Side-chain swaps in a minibinder against a Shewanella DinB family protein

The target was a DinB family protein from an unclassified Shewanella.

Target sequence: MLTHYISTIDQGVAFLARLKEHEYCQLADGIPSSIGSHTRHILDHFISLQTSLDTGVVDYEVRQRGALLETSLTEALSQFAEVRRWILGLNAMTITKIVRVNADIGIHESHIIQVDSTLSRELMFACSHAIHHYSTLKTIYQLMGGVTSAEFGLAPSTASFNRNQCAH

Starting binder: SPPLTPEEVAEELEQVRVLLRFYEEVVKEAEERNADERFKQKQRAILEQIAAQLRELADRNPGNEEARRLLARFEALIERLQ

Backbone model:
């Protein structure tokens, strides 16, 4: 379980390590959001989970460092490193803790509900959310002329399927 | 390419310092768990890419001793993954 969380973080850092500073905020033709915007969404989810251990509440709608994480590659890398250290420090009692999740289910107007979950379930969600954003980051970077690994942005089940196909 | 300003060099070196701390932990973990050769090869490839970028920075800024010192530390990480 922790291996999957760490691998998700490490994929993000390996991708960001390829970038020049100016590429972090750059907009590719036809895509209205930067690598920095997607990276901030990823990090805000993990930060919300880290914060929930003190508050008991996960609120994915709260933006704590959004602008800086969106514009500074160095700050984003530092924050990934911080999240990684936090995840490595988790134990079985902590990951099974009940957390309350604030969810906005409104389409045209805000409608907040609260649901119970566990930290481990929400970490799995944050990882799936990150992998979805990694797929978009791959597209943005390729439109800018960059090269990524074939595995970047693939869901774990898709990556496993592809390896099994090649084994034959 | 035109040379970077001192401020641009300092910014790139800060990013490199963050990456160094990150990959020092990755390499330490790989040693502790006896990571397989496929994992180690992937990490070496990433570290070699970072080292190549840093070597270019150091070559274009020969008075910057920190760039050379950081490069030596990345090269040491690559050796630890042999």
């Amino acid at each position: 379980m922790l291996t999957h969380y760490i691998s998700t973080i490490d994929q993000g850092v390996a991708f960001l390590a390829r970038l020049k500073e100016h590429e972090y905020c750059q907009l590719a033709d036809g895509i209205p959001s930067s690598i920095g915007s997607h990276t901030r969404h990823i990090l805000d989810h993990f930060i919300s989970l880290q914060t929930s251990l003190d508050t008991g509440v996960v609120d994915y709608e709260v933006r704590q460092r959004g602008a800086l994480l969106e514009t500074s590659l160095t700050e984003a890398l530092s924050q990934f490193a911080e999240v990684r250290r936090w995840i490595l420090g988790l134990n079985a009692m902590t990951i099974t803790k009940i957390v309350r999740v604030n969810a906005d289910i409104g389409i045209h107007e805000s409608h907040i509900i609260q649901v119970d979950s566990t930290l481990s379930r929400e970490l799995m969600f944050a990882c799936s959310h990150a992998i979805h954003h990694y797929s978009t980051l791959k597209t943005i970077y390729q439109l800018m002329g960059g090269v990524t690994s074939a595995e970047f942005g693939l869901a774990p089940s898709t990556a496993s399927f592809n390896r099994n196909q090649c084994a034959h | 390419s035109p040379p970077l300003t001192p401020e641009e060099v300092a910014e790139e070196l800060e990013q490199v310092r963050v990456l160094l701390r990150f990959y020092e932990e990755v390499v330490k973990e790989a040693e502790e768990r006896n990571a397989d050769e496929r994992f180690k090869q992937k990490q070496r490839a990433i570290l070699e890419q970072i080292a190549a970028q840093l070597r270019e920075l150091a070559d274009r800024n020969p008075g910057n001793e920190e760039a050379r010192r950081l490069l030596a530390r990345f090269e040491a990480l690559i050796e630890r993954l042999q």

All structures and outcomes below are model predictions, and none was tested experimentally.

1. The binder with Q49->M was predicted to bind far more avidly than the starting design. On binder helix 2, Q49 had hydrogen-bonded to target R18 and lain against it. Methionine gave up that bond but packed on both A17 and R18, suggesting that a long nonpolar chain suited the alanine and the arginine's aliphatic stem better than an amide. This variant became the running best.

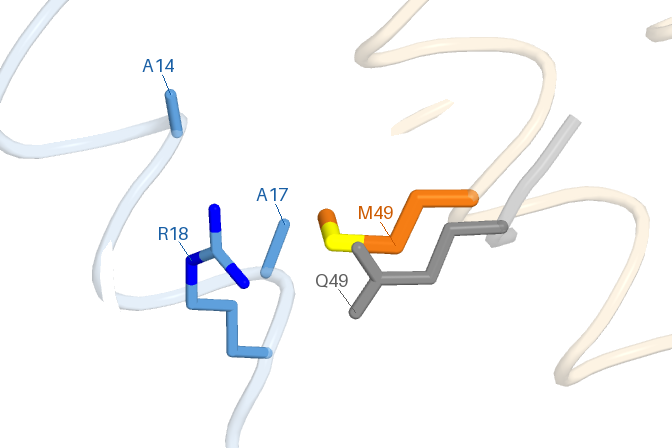
Q49->M beside target A14, A17 and R18, with the old side chain gray, the new one orange and target residues blue. Dashes in these pictures mark polar contacts in a single prediction; some don't hold up in repeat predictions, and the text doesn't count them.

2. With the running best as the baseline, I46->T sharply lowered predicted affinity. I46, on helix 2, had rested against target A14, whereas the variant had no reliable placement. Threonine, smaller and more polar, probably covered the alanine poorly.

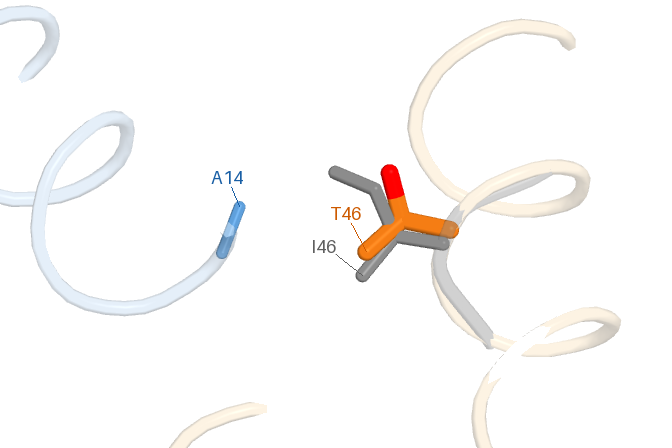
I46->T near target A14, overlaid on the earlier pose.

3. The variant combining V18->S, F22->R and Q53->W showed much poorer computed binding. On helix 1, V18 had contacted target L77, and F22 had sat among D10, V13, A81 and R84; binder Q53 only grazed A17 and R18. No dependable complex emerged. Replacing hydrophobic side chains with polar or charged ones was a plausible cause, though no swap was isolated.

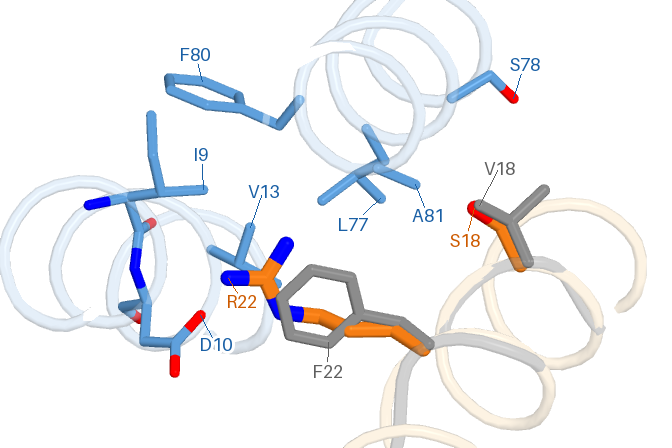
F22->R and V18->S near target D10, V13, L77 and A81, on the earlier pose.

4. Given F22->W, the binder was expected to bind much less readily. Phenylalanine had fitted between target V13 and A81, flanked by D10 and R84, but tryptophan left the docking uncertain. Since both are aromatic, the bulk or shape of the fused rings was the likelier difficulty.

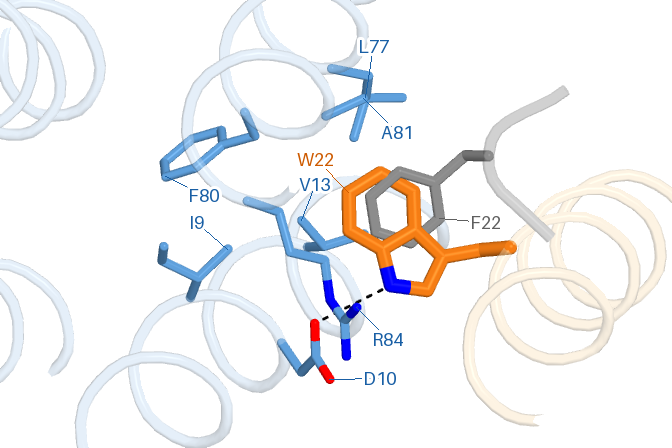
F22->W among target D10, V13, A81 and R84.

5. The variant with E29->F, K42->H and Q53->E was predicted to bind far less tightly than the running best. Binder E29 and K42 had formed salt bridges with target R84 and E151, respectively. The binder now docked differently, with F29 on target D29 and L143, H42 on K138, and E53 hydrogen-bonded to H132. These contacts belonged to another arrangement and evidently did not compensate for the original interface.

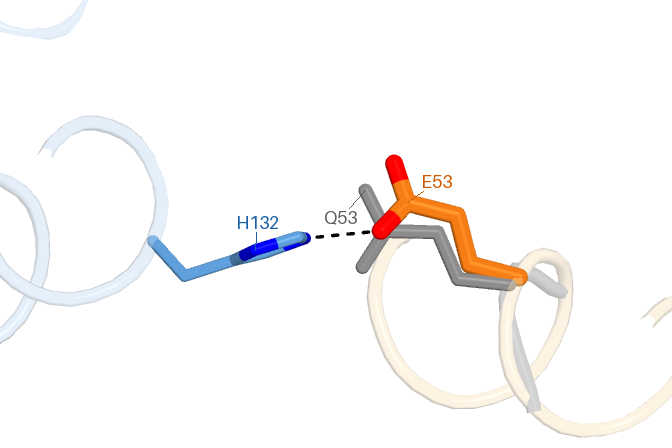
Q53->E beside target H132, with the old binder laid onto the new pose.

6. In the model, the binder with Y23->F bound much less avidly than the running best. Both rings, on helix 1, packed on target V13. Elsewhere, binder E12 gained a salt bridge to target K20, V26 and E29 gained packing on R84 and L88, and E14 lost its contact with T74. The contacts did not explain why removing a hydroxyl cost so much.

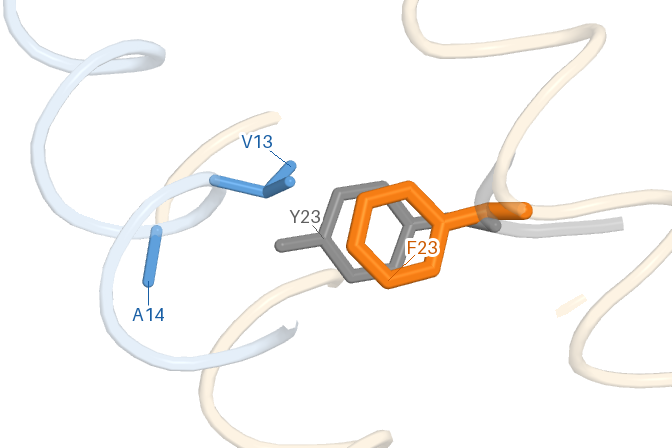
Y23->F beside target V13 and A14.

7. Relative to the running best, M49->V greatly reduced computed affinity. Methionine had extended across target A17 and R18; with valine, no convincing pose was found. Nonpolar character alone thus seemed insufficient. Valine probably lacked the reach, and its branching near the backbone is also less favorable in a helix.

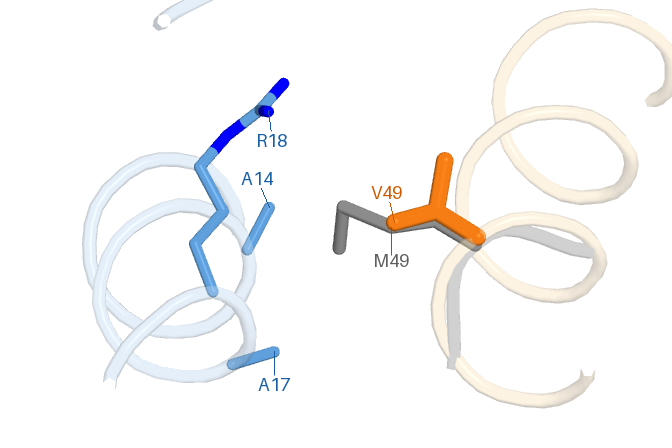
M49->V near target A14, A17 and R18, on the earlier pose.

8. The variant carrying V16->I, M49->Q and R60->E showed far weaker predicted binding and no settled position on the target. Binder V16 and R60 had made no persistent target contact, while M49 had covered target A17 and R18. Restoring glutamine undid the earlier gain and probably contributed, although indirect effects of the other swaps could not be excluded.

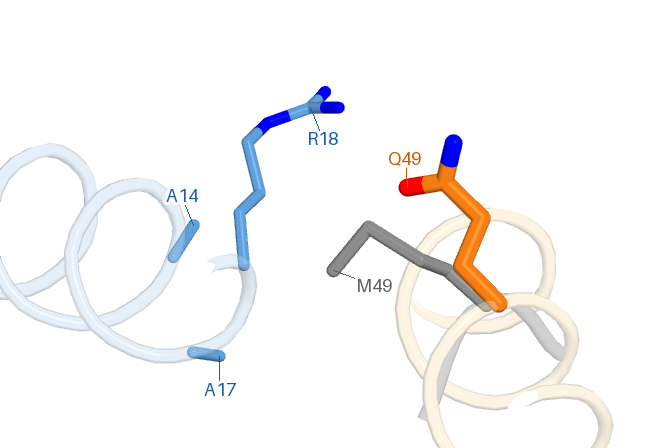
M49->Q near target A14, A17 and R18, on the earlier pose.

9. With Q15->D, the binder was expected to engage the target much less readily. In the running best, Q15 on helix 1 hydrogen-bonded to the backbone of target L19 and packed on L73. The variant could not be placed reliably. Aspartate is shorter, lacks the amide's hydrogen-bond donor and would bring negative charge near target E21, any of which might have mattered.

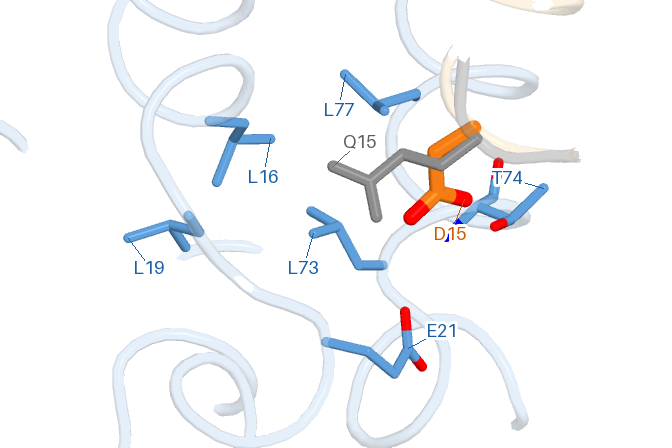
Q15->D near target L19, E21 and L73, on the earlier pose.

10. The variant with E11->D, E14->R and M49->I was predicted to bind far less tightly than the running best. Binder E11 had lain against the like-charged target E21, E14 against T74, and M49 against A17 and R18. The new pose was uncertain. Isoleucine shares valine's branching and may have fitted poorly for similar reasons, but the helix 1 swaps confounded that reading.

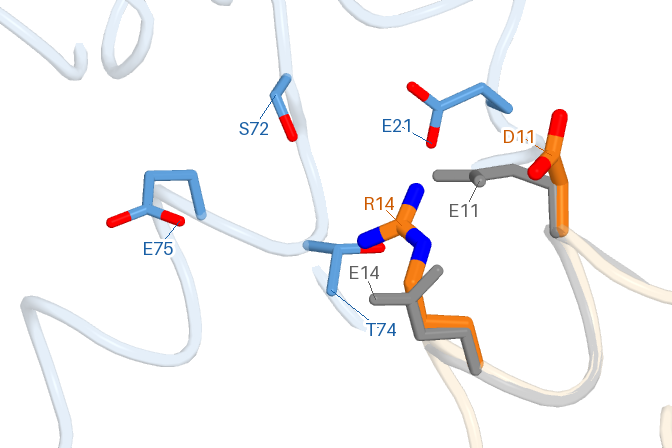
E14->R and E11->D near target E21 and T74, on the earlier pose.

11. The binder with F22->Y, I46->V and D59->R bound much less avidly in the model and lacked a trustworthy pose. Binder D59 had no stable target contact. Tyrosine added a hydroxyl to the ring lying among target D10, V13, A81 and R84, while valine shortened the side chain covering A14. The latter recalled the threonine result, but responsibility could not be assigned.

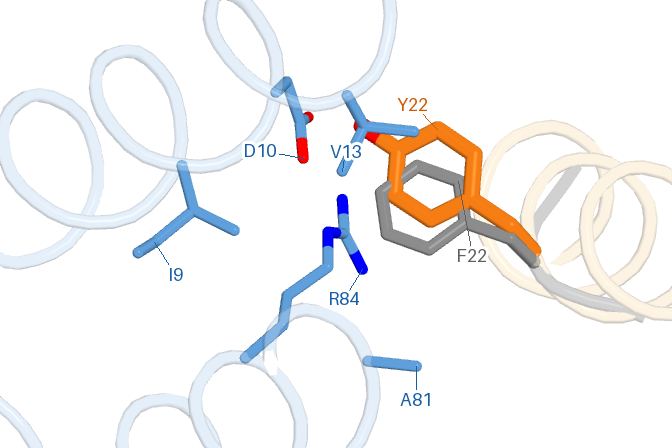
F22->Y among target D10, V13, A81 and R84, on the earlier pose.

12. Against the running best, E12->Y, V18->L and E29->D together lowered predicted affinity steeply, leaving the binding mode unresolved. Binder E12 had made no lasting target contact. Leucine might have crowded target L77, where V18 had packed, and aspartate might have been too short to preserve the salt bridge from E29 to target R84.

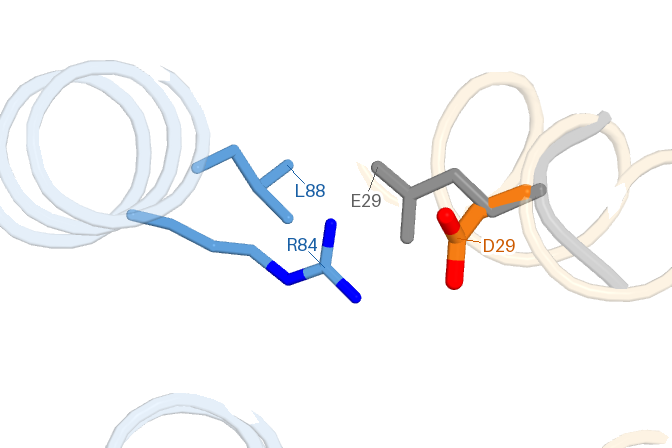
E29->D near target R84 and L88, on the earlier pose.

13. The E11->Y, E12->G and Q15->F variant showed much poorer modelled binding. Binder E11 had been beside target E21, and Q15 beside L19 and L73. In a different pose, F15 packed on target V13, A81 and R84, while Y11 brushed D10 and R84, and G12 brushed R84. The new phenylalanine had thus occupied the patch formerly held by binder F22, which suggested that this patch attracted aromatic rings.

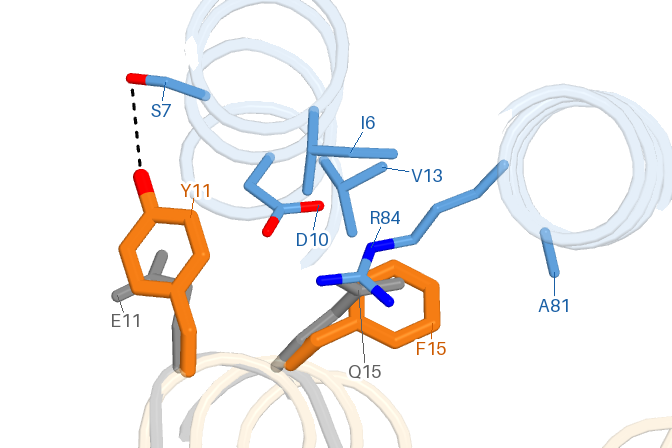
Q15->F and E11->Y near target D10, V13, A81 and R84, with the old binder laid onto the new pose.

14. Bearing V26->W, the binder was expected to bind far less readily. V26, on helix 1, had made only glancing contact with target D10 and R84. Tryptophan yielded no reliable complex, perhaps because the gap there was too narrow for so large a side chain.

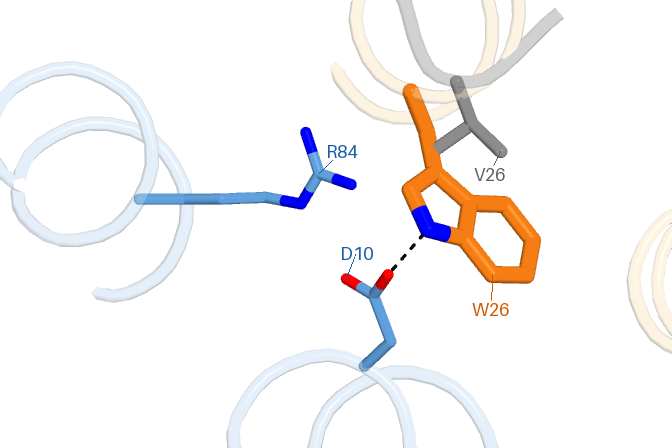
V26->W beside target D10 and R84.

15. The variant with Q15->I, V18->M and F22->L was predicted to bind much less tightly than the running best, with no secure docking. The swaps removed the amide bonded to the backbone of target L19, lengthened the side chain on L77 and took the ring away from V13 and A81. Hydrophobic replacements apparently did not suffice along helix 1, although their separate effects were unknown.

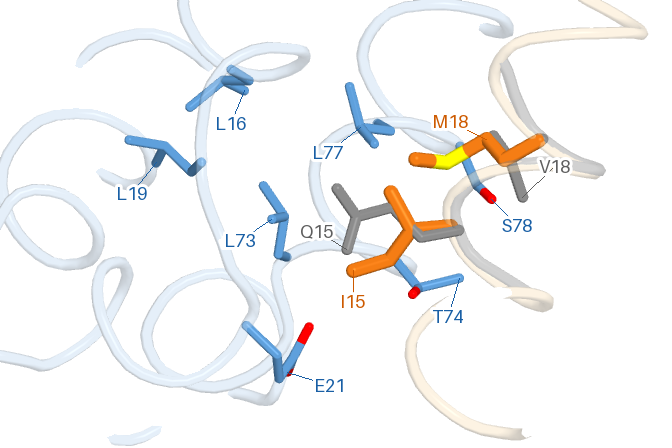
Q15->I and V18->M near target L19, L73 and L77, on the earlier pose.

16. The binder with L19->F, F22->L and Y23->W bound far less avidly in the calculation. Binder L19 had spanned target A17 and L77, while F22 and Y23 both met V13. No credible pose remained. Enlarging positions 19 and 23 while shrinking 22 probably spoiled the fit of this hydrophobic cluster.

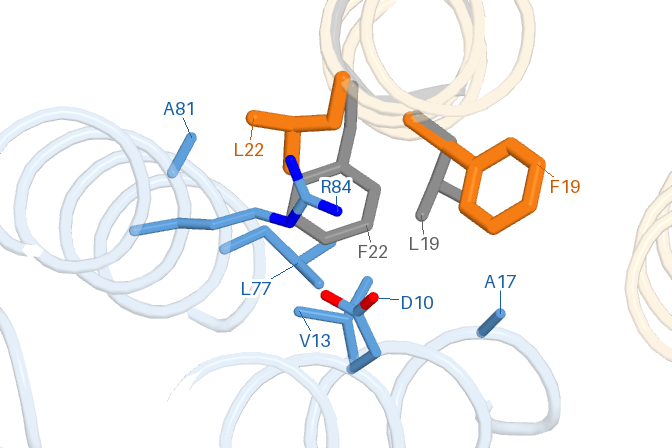
F22->L and L19->F near target V13, A17, L77 and A81, on the earlier pose.

17. Compared with the running best, E11->A, E12->M and Y23->H greatly lowered computed affinity and left the placement uncertain. Binder E12 had no regular target partner, and any relief of repulsion between binder E11 and target E21 did not rescue the combination. Histidine, smaller and more polar than tyrosine, may have packed poorly on target V13.

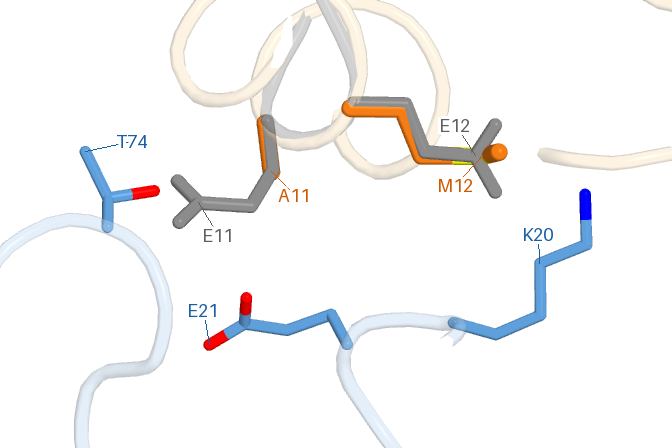
E11->A and E12->M near target K20, E21 and T74, on the earlier pose.

18. The F22->Y, V26->I and K42->Y variant showed better predicted binding and became the running best. Y22 retained the packing on target D10, V13, A81 and R84 and added a hydrogen bond to D10, while I26, like valine, only skimmed D10 and R84. On helix 2, Y42 exchanged the salt bridge to target E151 for packing on loop residues L154 and A155 and the adjoining P156. The pose shifted: binder Q15 gained hydrogen bonds to target E21 and T74, and binder R38 no longer lay near the like-charged target R163. No single swap could be credited, but F22->Y, also present in variant 11, was evidently acceptable in this combination.

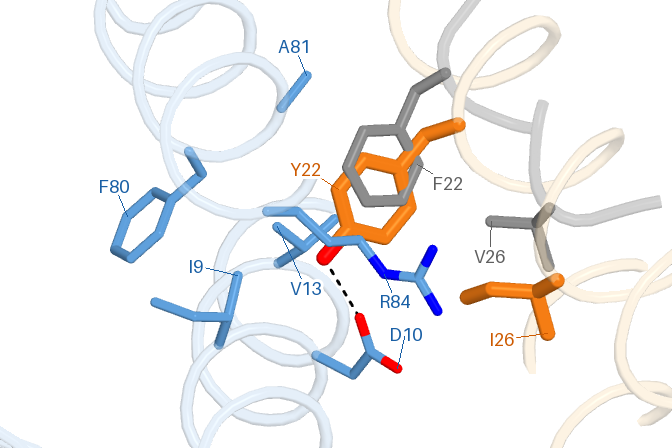
F22->Y and V26->I near target D10, V13, A81 and R84.

Variant 18 was the best design overall. It carried Q49->M, F22->Y, V26->I and K42->Y, had a confidently modelled interface and was predicted to bind far better than the starting design.

Final binder: SPPLTPEEVAEELEQVRVLLRYYEEIVKEAEERNADERFKQYQRAILEMIAAQLRELADRNPGNEEARRLLARFEALIERLQ

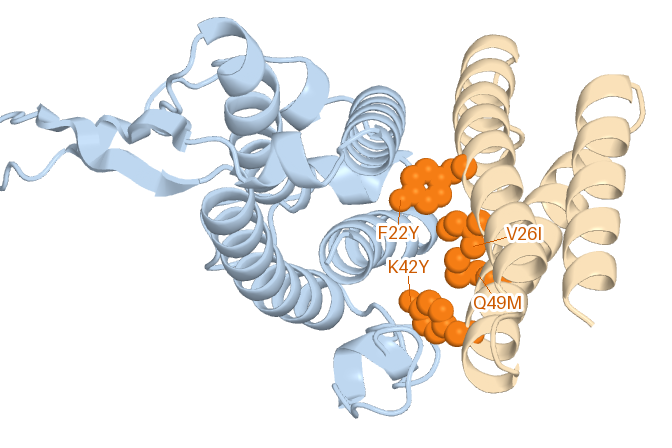
The final complex, with the target pale blue, the binder pale orange and side chains differing from the start as orange spheres.

The predictions favored closely fitted side chains over the target's helical surface at V13, A14, A17, L77 and A81. On binder helix 2, single swaps supported a long, unbranched nonpolar residue at 49, against target A17 and R18, and isoleucine at 46, against A14. On helix 1, the preferred residues were a single aromatic ring at 22, tyrosine at 23 and glutamine at 15 for hydrogen bonding near target E21 and T74. The best design also kept V18, L19 and I50 on target L77 and A17, paired E29 with target R84 and laid Y42 on target L154 to P156, though these were not tested individually. The predictions argued against tryptophan at binder positions 22 or 26, phenylalanine at 23, aspartate at 15, threonine at 46, and valine or glutamine at 49.